# Mutating a helical minibinder against SecB

Target, the protein-export protein SecB from Alphaproteobacteria: MTNTSEPAEVTLNMQYIRDMSLEVPHAPEIFSKLNSQPKLNVDLNIDVNKLNENNFEVTLNLRIDADINEEKLFIFELAYAAACTVQLPEEKLEPVLFIEIPKLLFPYARQIISSNLANAGLPPLMLTPVDFAAVYRSKKEQIIKPN

Starting binder, a 94-residue minibinder: SEKERKVREFIKKSREIVSEYEKKSENGEVITDQQKEQLHAIANGLARAFIKVKSKELDKMMKPLFDRTFAAIKIQRNLRKAQFRKEYAEKKNN

Structure prediction before any mutation:
């Protein structure tokens, strides 16, 4: 009898918004100052929560701060998640959960952000593509330093 | 095992950091961007430990800390929004 650790299987069972907020803290006055392109600061974090043996929640956390002339135009925050089943060898779980699934979620998050900004009377934004492998690598360096 | 030892040390260090930021949050204090990055690093480190270490004992230790870390991140987000509102109100009074 042979036992193999193959094959691989990934299933996105559902996608949903965990949390979303849009705030325009200097409304209404700031709207008279929409005469130039806002400066954007985008912060992205991936969080993974193990639900049970093969089931995970992967959350794509986005925060966008937009400024005009050093005044806050808006703050948008989105926690967009997927519940997924991942039946893969242990060494393949981390790249799938922290890189590949976030890549799949990003287009949906981008559309949610764009449509909510438009509904709020704000200029739509097009987020540039994200290198999720680079994001994963940069965050990994912070995590166990015995020193 | 070596993996379990590293995870236990990570849990101990992470618990101290989360407790510190919970106290700041109770006092209404907004933490710095670097400190917020620490909270996300803790959440990600716990997630990786869940993947790498198959120990029900460690999972029971990590799950409450993971939940506390997420809660701290959410509270800090709301505090920062309140700070922006307060700063704007002060500017209008000038």
């Amino acid at each position: 009898m042979t036992n193999t650790s193959e094959p691989a299987e990934v299933t996105l069972n559902m996608q949903y918004i965990r949390d979303m907020s849009l705030e325009v803290p200097h409304a209404p006055e700031i709207f008279s100052k929409l005469n130039s392109q806002p400066k954007l600061n985008v912060d992205l974090n991936i969080d993974v929560n193990k639900l049970n043996e093969n089931n995970f929640e992967v959350t794509l956390n986005l925060r966008i701060d937009a400024d005009i002339n050093e005044e806050k135009l808006f703050i948008f925050e989105l926690a967009y998640a997927a519940a997924c089943t991942v039946q893969l060898p242990e060494e393949k779980l981390e790249p799938v959960l922290f890189i590949e699934i976030p890549k799949l979620l990003f287009p949906y998050a981008r559309q949610i952000i764009s449509s909510n900004l438009a509904n709020a009377g704000l200029p739509p934004l097009m987020l540039t593509p994200v290198d999720f492998a680079a994001v994963y690598r940069s965050k990994k360096e912070q995590i166990i330093k015995p020193n | 095992s070596e993996k379990e030892r590293k995870v236990r040390e990570f849990i101990k260090k992470s618990r101290e950091i989360v407790s510190e930021y919970e106290k700041k949050s109770e006092n209404g204090e907004v933490i710095t961007d670097q400190q917020k990055e620490q909270l996300h690093a803790i959440a990600n480190g716990l997630a990786r430990a869940f993947i790498k270490v198959k120990s029900k004992e460690l999972d029971k230790m990590m799950k409450p800390l993971f939940d506390r870390t997420f809660a701290a991140i959410k509270i800090q987000r709301n505090l920062r929004k309140a700070q922006f509102r307060k700063e704007y109100a002060e500017k209008k009074n000038n």

The site spanned strands, helices and loops of SecB, and the binder met it mainly with its second and third helices. Helix 2 lay against a largely nonpolar patch formed by target Val48, Leu93, Leu97 and Phe98, bordered by the charges of Glu94, Lys139 and Lys140. Helix 3 ran from target Asn49 and Asp47 across a strand surface bearing Asp19, Glu23 and Glu77, and ended near His26 and Glu29. From helix 1, binder Phe10 rested on target Ile143.

All structures and binding effects described here were computed, not measured. Each step was made on the parent sequence, meaning the best design up to that point, and was compared with it.

## Step 1: R48Y

R48Y ranked worse than the starting binder. In helix 2, binder Arg48 had lain against target Glu94, Phe98 and Lys140, forming a salt bridge with the glutamate. Tyrosine can cover nonpolar surface, but it has neither the charge nor the flexibility of arginine, which may have mattered at this mixed patch. The variant could not be placed reliably on the target, so its own contacts were unknown.

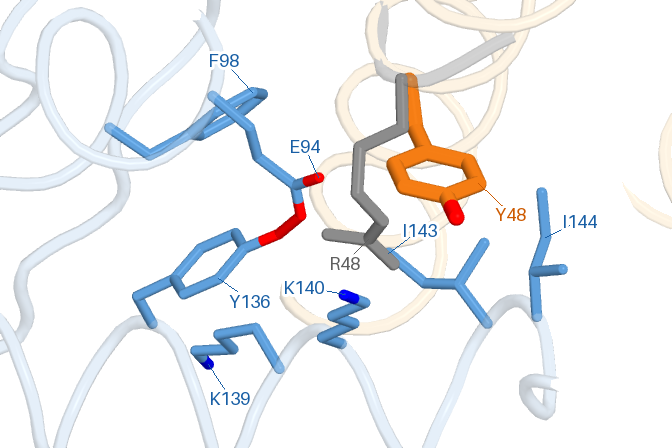
R48Y near target Glu94, Phe98 and Lys140, with the old side chain in gray, the new one in orange and target residues in blue. Each close-up shows one of several predicted models, with close polar atoms joined by dashes; the text goes by what most predictions agree on, which may be fewer bonds.

## Step 2: K54M

K54M was predicted to weaken binding. Binder Lys54, in the loop after helix 2, had only grazed target Glu53. Methionine removed a positive charge near that acid, but so faint a contact hardly explained the result, and the variant had no dependable bound structure to examine.

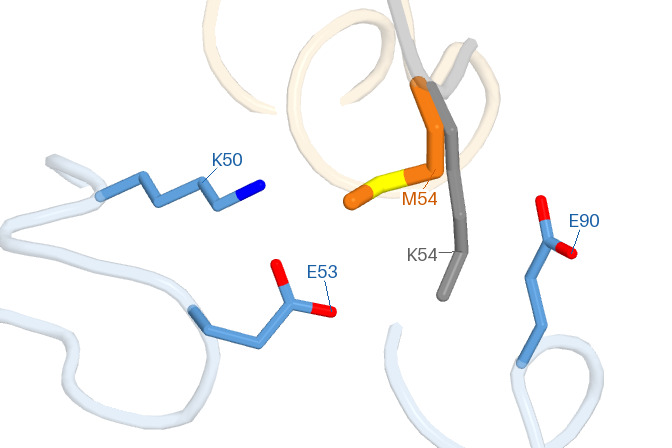
K54M near target Lys50, Glu53 and Glu90, with the variant overlaid on the earlier design's pose.

## Step 3: E37M

With E37M, the design ranked worse. Binder Glu37 in helix 2 had formed a salt bridge with target Lys139, which a neutral methionine cannot make. Loss of that pairing was a plausible cause, although the variant's position on SecB was uncertain.

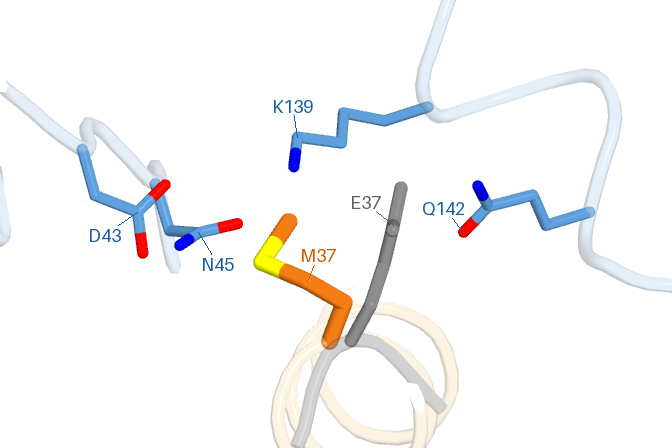
E37M near target Asp43, Asn45 and Lys139, with the variant overlaid on the earlier design's pose.

## Step 4: F10G + N44G + F66L

The combination F10G + N44G + F66L ranked below the parent sequence. Binder Phe10 had touched target Ile143, binder Asn44 had sat against target Phe98, and binder Phe66 in helix 3 had covered target Val48 and Asn49. Every mutation shrank a contacting side chain, and the glycines may also have loosened helices 1 and 2. No convincing binding mode emerged, and the effects could not be separated.

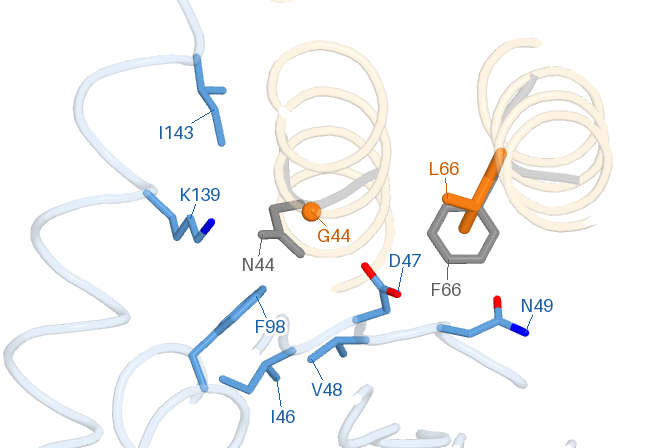
N44G and F66L near target Val48, Asn49 and Phe98, with the variant overlaid on the earlier design's pose.

## Step 5: D59Y + R80H

Weaker binding was predicted for D59Y + R80H, both in helix 3. Binder Asp59 had been at the edge of contact with target Lys50, while binder Arg80 had pressed against target Arg63 despite their like charges. Histidine might have eased that repulsion, but the pair of mutations also removed an acid near a lysine and a long cation near the acidic strands. Without a trustworthy model of the complex, the cause remained open.

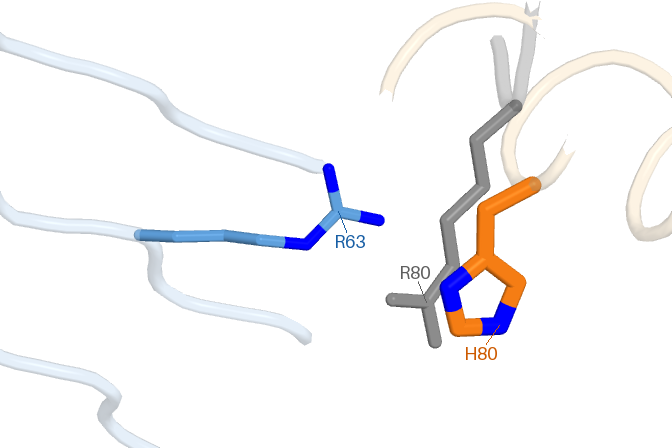
R80H beside target Arg63.

## Step 6: R48N + K52Y + R77K

R48N + K52Y + R77K also ranked worse, and its placement was unreliable. Asparagine is too short and uncharged to reproduce the reach of binder Arg48 to target Glu94. Tyrosine removed the charge of binder Lys52, which had skirted target Glu90 and Glu94. In helix 3, lysine kept the charge of binder Arg77 but not the broad guanidinium group that had bridged target Asp19 and Glu77. Any of these could have contributed.

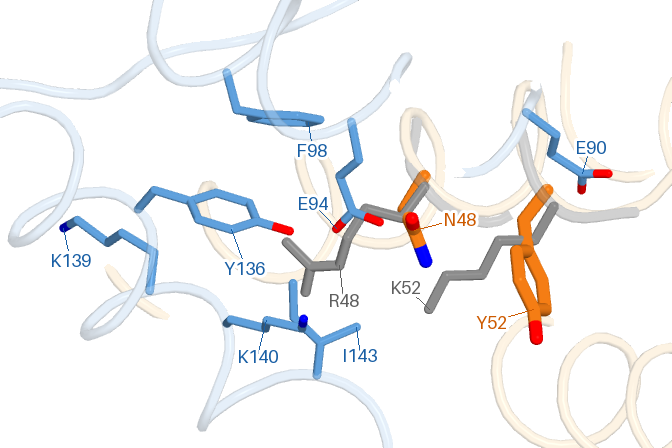
R48N and K52Y near target Glu90, Glu94 and Phe98, with the variant overlaid on the earlier design's pose.

## Step 7: K54E + F66H + K81Y

K54E + F66H + K81Y was predicted to weaken binding. The first mutation put an acid near target Glu53, and the second put a polar ring where binder Phe66 had met target Val48 and Asn49. The third replaced binder Lys81 in helix 3, which had hydrogen-bonded to target Ser21 and paired with target Glu77. A poorer charge match was a reasonable guess, but no well-defined complex was available to support it.

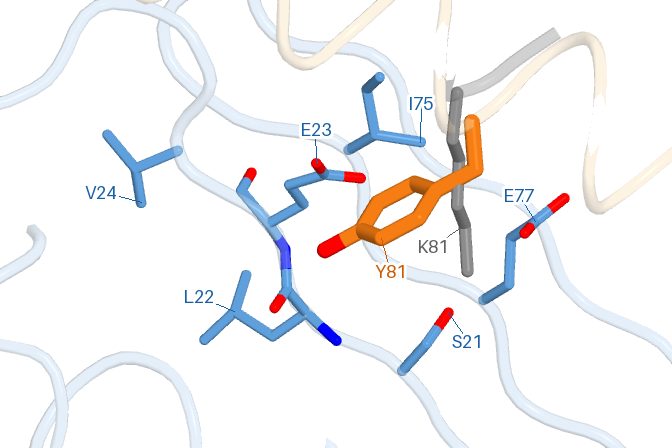
K81Y near target Ser21, Glu23 and Glu77, with the variant overlaid on the earlier design's pose.

## Step 8: A43R

A43R ranked better than the starting binder. Binder Ala43 in helix 2 had scarcely reached target Asp47, whereas arginine lay against it and formed a salt bridge. The gain probably came from supplying a partner for this acid at the cost of only a marginal contact. The variant became the parent sequence.

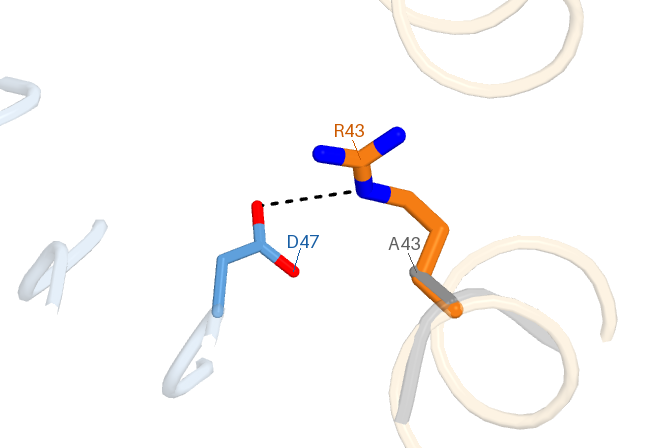
A43R beside target Asp47.

## Step 9: R48K + F66Y + R85V

R48K + F66Y + R85V left the ranking essentially unchanged. In this parent, binder Arg48 touched target Glu94 without a salt bridge. Lysine left that acid but stayed against target Phe98 and Lys140, and hydrogen-bonded to the backbone of target Lys139 and Lys140. Binder Tyr66 extended the ring's contact from target Asn49 to Asp47 and Val48, while binder Val85 in helix 3 gave up the arginine's salt bridge with target Glu23.

Elsewhere, binder Phe50 gained contact with target Asn49, and binder Lys81 lost its pairing with target Glu77. Gains and losses may have cancelled, and the mutations were not kept.

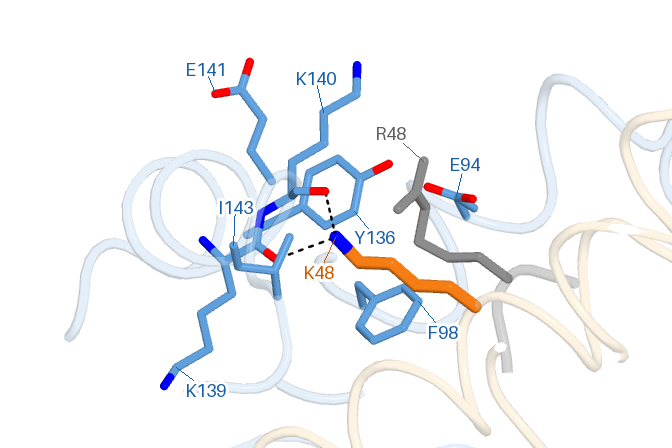
R48K near target Glu94, Phe98, Lys139 and Lys140.

## Step 10: K36Y + R43Y

K36Y + R43Y ranked far worse and yielded no credible bound arrangement. Binder Lys36 in helix 2 had been close to the like charge of target Arg63, and binder Arg43 had paired with target Asp47. Given step 8, losing that salt bridge was a likely contributor, though the bulky tyrosine at binder position 36 could also have done harm.

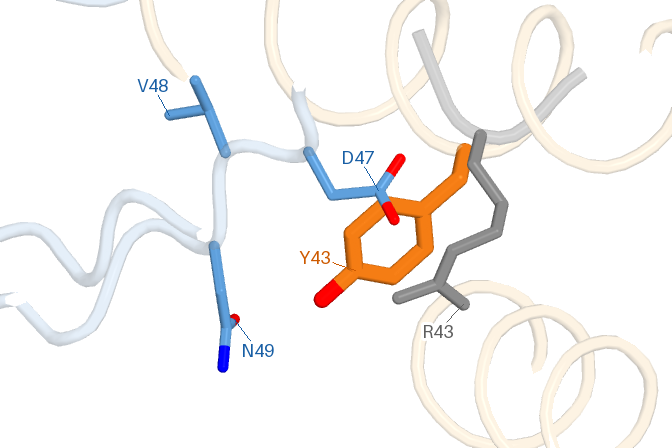
R43Y near target Asp47, Val48 and Asn49.

## Step 11: F66V

Predicted binding weakened with F66V. Binder Phe66 had rested on target Asn49, but valine made no lasting contact with SecB, and a salt bridge between binder Lys54 and target Glu53 also disappeared. The short, branched side chain was probably unable to span the gap that the ring had filled.

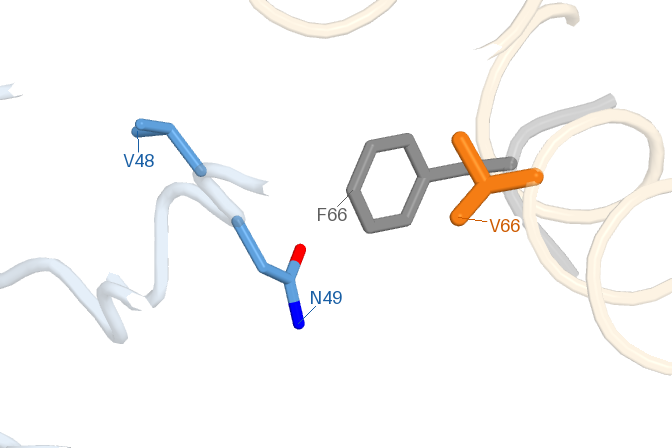
F66V near target Val48 and Asn49.

## Step 12: F50Y

The F50Y variant ranked worse. At binder position 50 in helix 2, both rings lay against target Lys50, and the added hydroxyl found no hydrogen-bond partner on the target. Binder Phe66 meanwhile lost its contact with target Asn49. The slightly larger ring may have disturbed neighboring packing, though its own contact did not explain the decline.

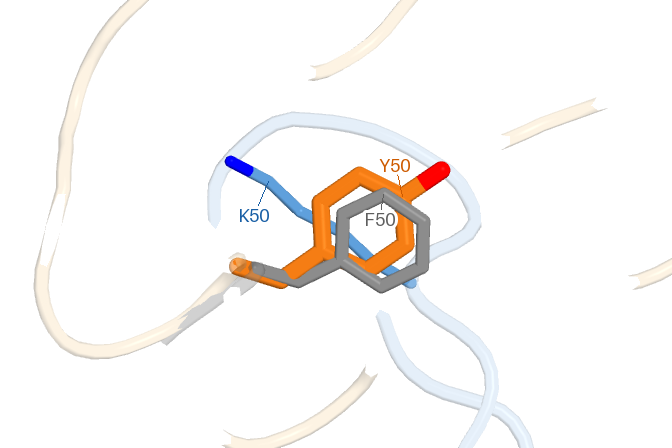
F50Y beside target Lys50.

## Step 13: A47G + F50M

A47G + F50M was predicted to strengthen binding by a large margin. Binder Ala47 in helix 2 had sat against target Val48 and Phe98, which glycine only brushed. Binder Met50 preserved the contact with target Lys50 using a slimmer, more flexible side chain.

Farther away, binder Gln38 met target Ile144 and binder Lys74 paired with target Asp19. Less favorably, binder Arg43 approached target Arg18, and binder Lys81 lost its salt bridge with target Glu77. Reduced bulk may have let the helices settle better, but neither mutation could be credited alone. Both joined A43R in the parent sequence.

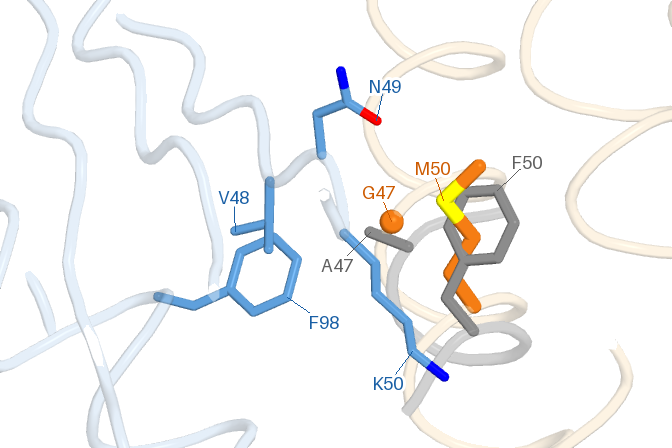
A47G and F50M near target Val48, Asn49, Lys50 and Phe98.

## Step 14: Q38F + K92S

Q38F + K92S ranked far worse. Binder Gln38 in helix 2 had touched target Ile144, and binder Lys92, at the end of helix 3, had formed a salt bridge with target Glu29. Neither replacement kept a stable contact, and the binder shifted on the target. Binder Lys36 and Lys74 lost their pairings with target Glu77 and Asp19, respectively, and binder Phe84 left target Ile75. Either the new bulk or the lost terminal charge could have driven the movement.

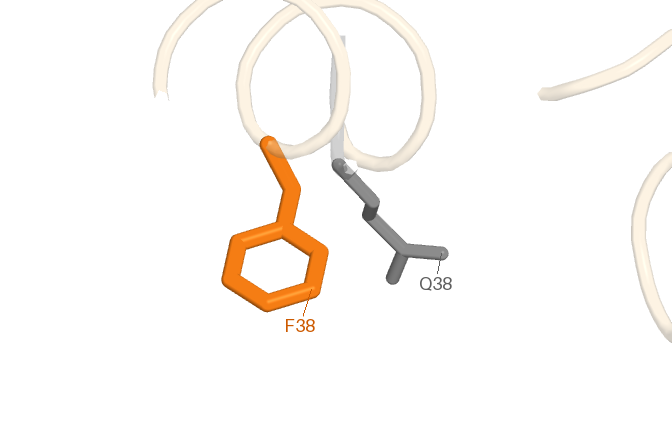
Q38F with the old binder overlaid on the new pose, where no target residue is close enough to be drawn.

## Step 15: K54R + Y88H

K54R + Y88H was predicted to weaken binding. Arginine at binder position 54 remained as marginal to target Glu53 as lysine had been. Late in helix 3, binder His88 stayed against target His26 but lacked the hydrogen bond from binder Tyr88 to target Glu29. The salt bridge between binder Lys36 and target Glu77 was also absent. These losses may have contributed, but the comparison did not show which mutation was responsible.

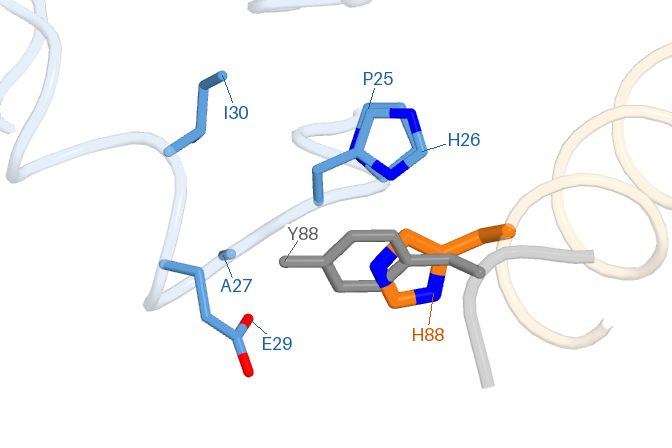
Y88H near target Pro25, His26 and Glu29.

## Step 16: F66H

On its own, F66H ranked worse. Binder Phe66 had covered target Val48 and Asn49; histidine kept the Asn49 contact and hydrogen-bonded to target Asp47, but left Val48. Binder Asn44 gained a hydrogen bond to the backbone of target Ile46, and binder Ile51 reached Val48, while binder Gln38 and Arg85 lost target Ile144 and Glu23, respectively. The new polar contacts apparently did not compensate, suggesting that a larger, less polar ring suited this position.

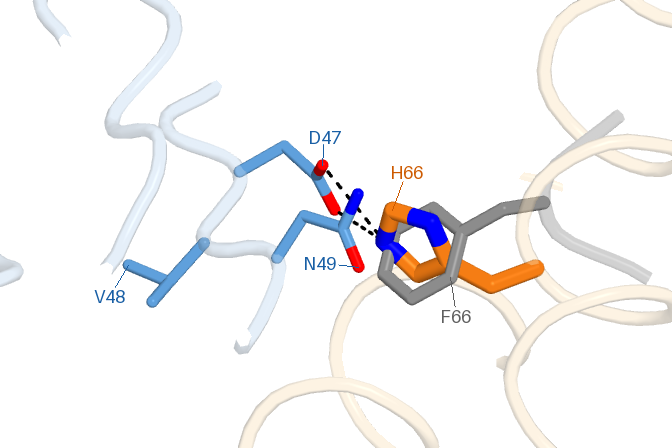
F66H near target Asp47, Val48 and Asn49.

## Step 17: K63Q + F70Y + Y88H

Stronger binding was predicted for K63Q + F70Y + Y88H, all in helix 3. Binder Lys63 had hydrogen-bonded to the backbone of target Lys50, whereas glutamine bonded to target Asn49. The ring at binder position 70 moved from target Asp19 to Arg18, whose positive charge can suit an aromatic face. Binder His88 touched target His26 and, unlike in step 15, retained the hydrogen bond to target Glu29.

Binder Arg80 also gained salt bridges with target Glu23 and Glu77 and a contact with Ile75, while binder Lys36, Gln38 and Arg85 lost their contacts with target Glu77, Ile144 and Glu23, respectively. The improvement could be assigned only to the whole set, which was kept.

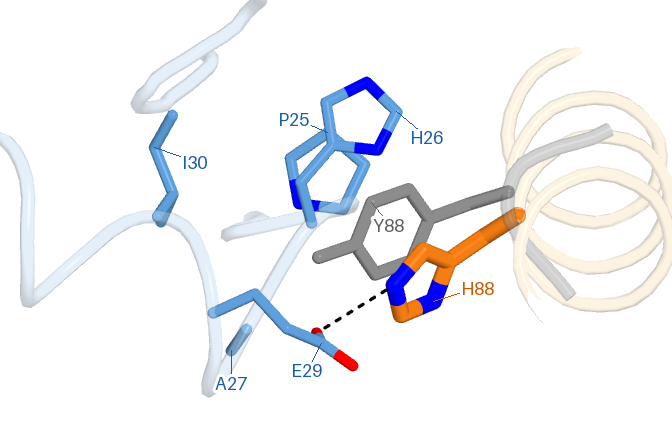
Y88H near target His26, Ala27 and Glu29.

## The final design

The best design carried A43R + A47G + F50M + K63Q + F70Y + Y88H. It ranked far better than the starting binder, and its interface was predicted with confidence.

Final sequence: SEKERKVREFIKKSREIVSEYEKKSENGEVITDQQKEQLHAIRNGLGRAMIKVKSKELDKMMQPLFDRTYAAIKIQRNLRKAQFRKEHAEKKNN

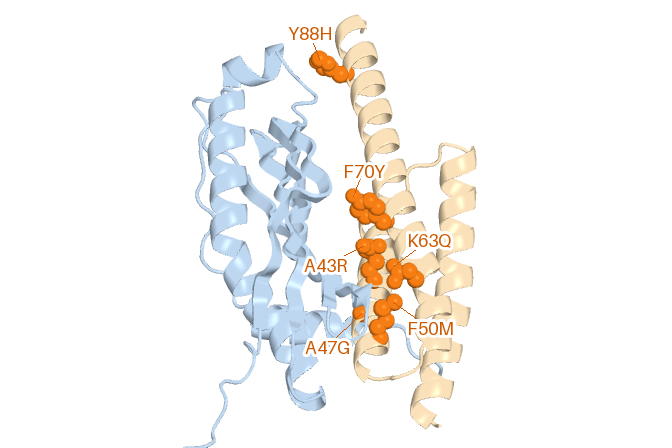
The whole final complex, with SecB in pale blue, the binder in pale orange and the side chains that differ from the start as orange spheres.

## What SecB wants from a binder

Along helix 2, the predictions favored long, charged side chains matched to the target. The clearest case was binder Arg43 opposite target Asp47. They also favored keeping binder Glu37 near target Lys139, and a long cation at binder position 48 beside target Phe98, where lysine was tolerated in one combination. Binder Ile51 covered the nonpolar patch, and the less bulky pair of binder Gly47 and Met50 brought the largest predicted gain.

Along helix 3, the predictions favored a large aromatic ring at binder position 66 against target Asn49. Binder Gln63, Tyr70 and His88 were favored as a set, facing target Asn49, Arg18 and the His26–Glu29 region. In the final model, binder Arg77 and Arg80 engaged the acidic strands, Lys81 bonded to target Ser21, Phe84 covered target Pro25 and Ile75, and Lys92 paired with target Glu29. None of those five was tested alone.

The predictions argued against methionine at binder positions 37 and 54, tyrosine at 48 and 50, and valine or histidine at 66. The steepest declines came from pairs of mutations that added aromatic bulk to helix 2 while removing a salt bridge to target Asp47 or Glu29.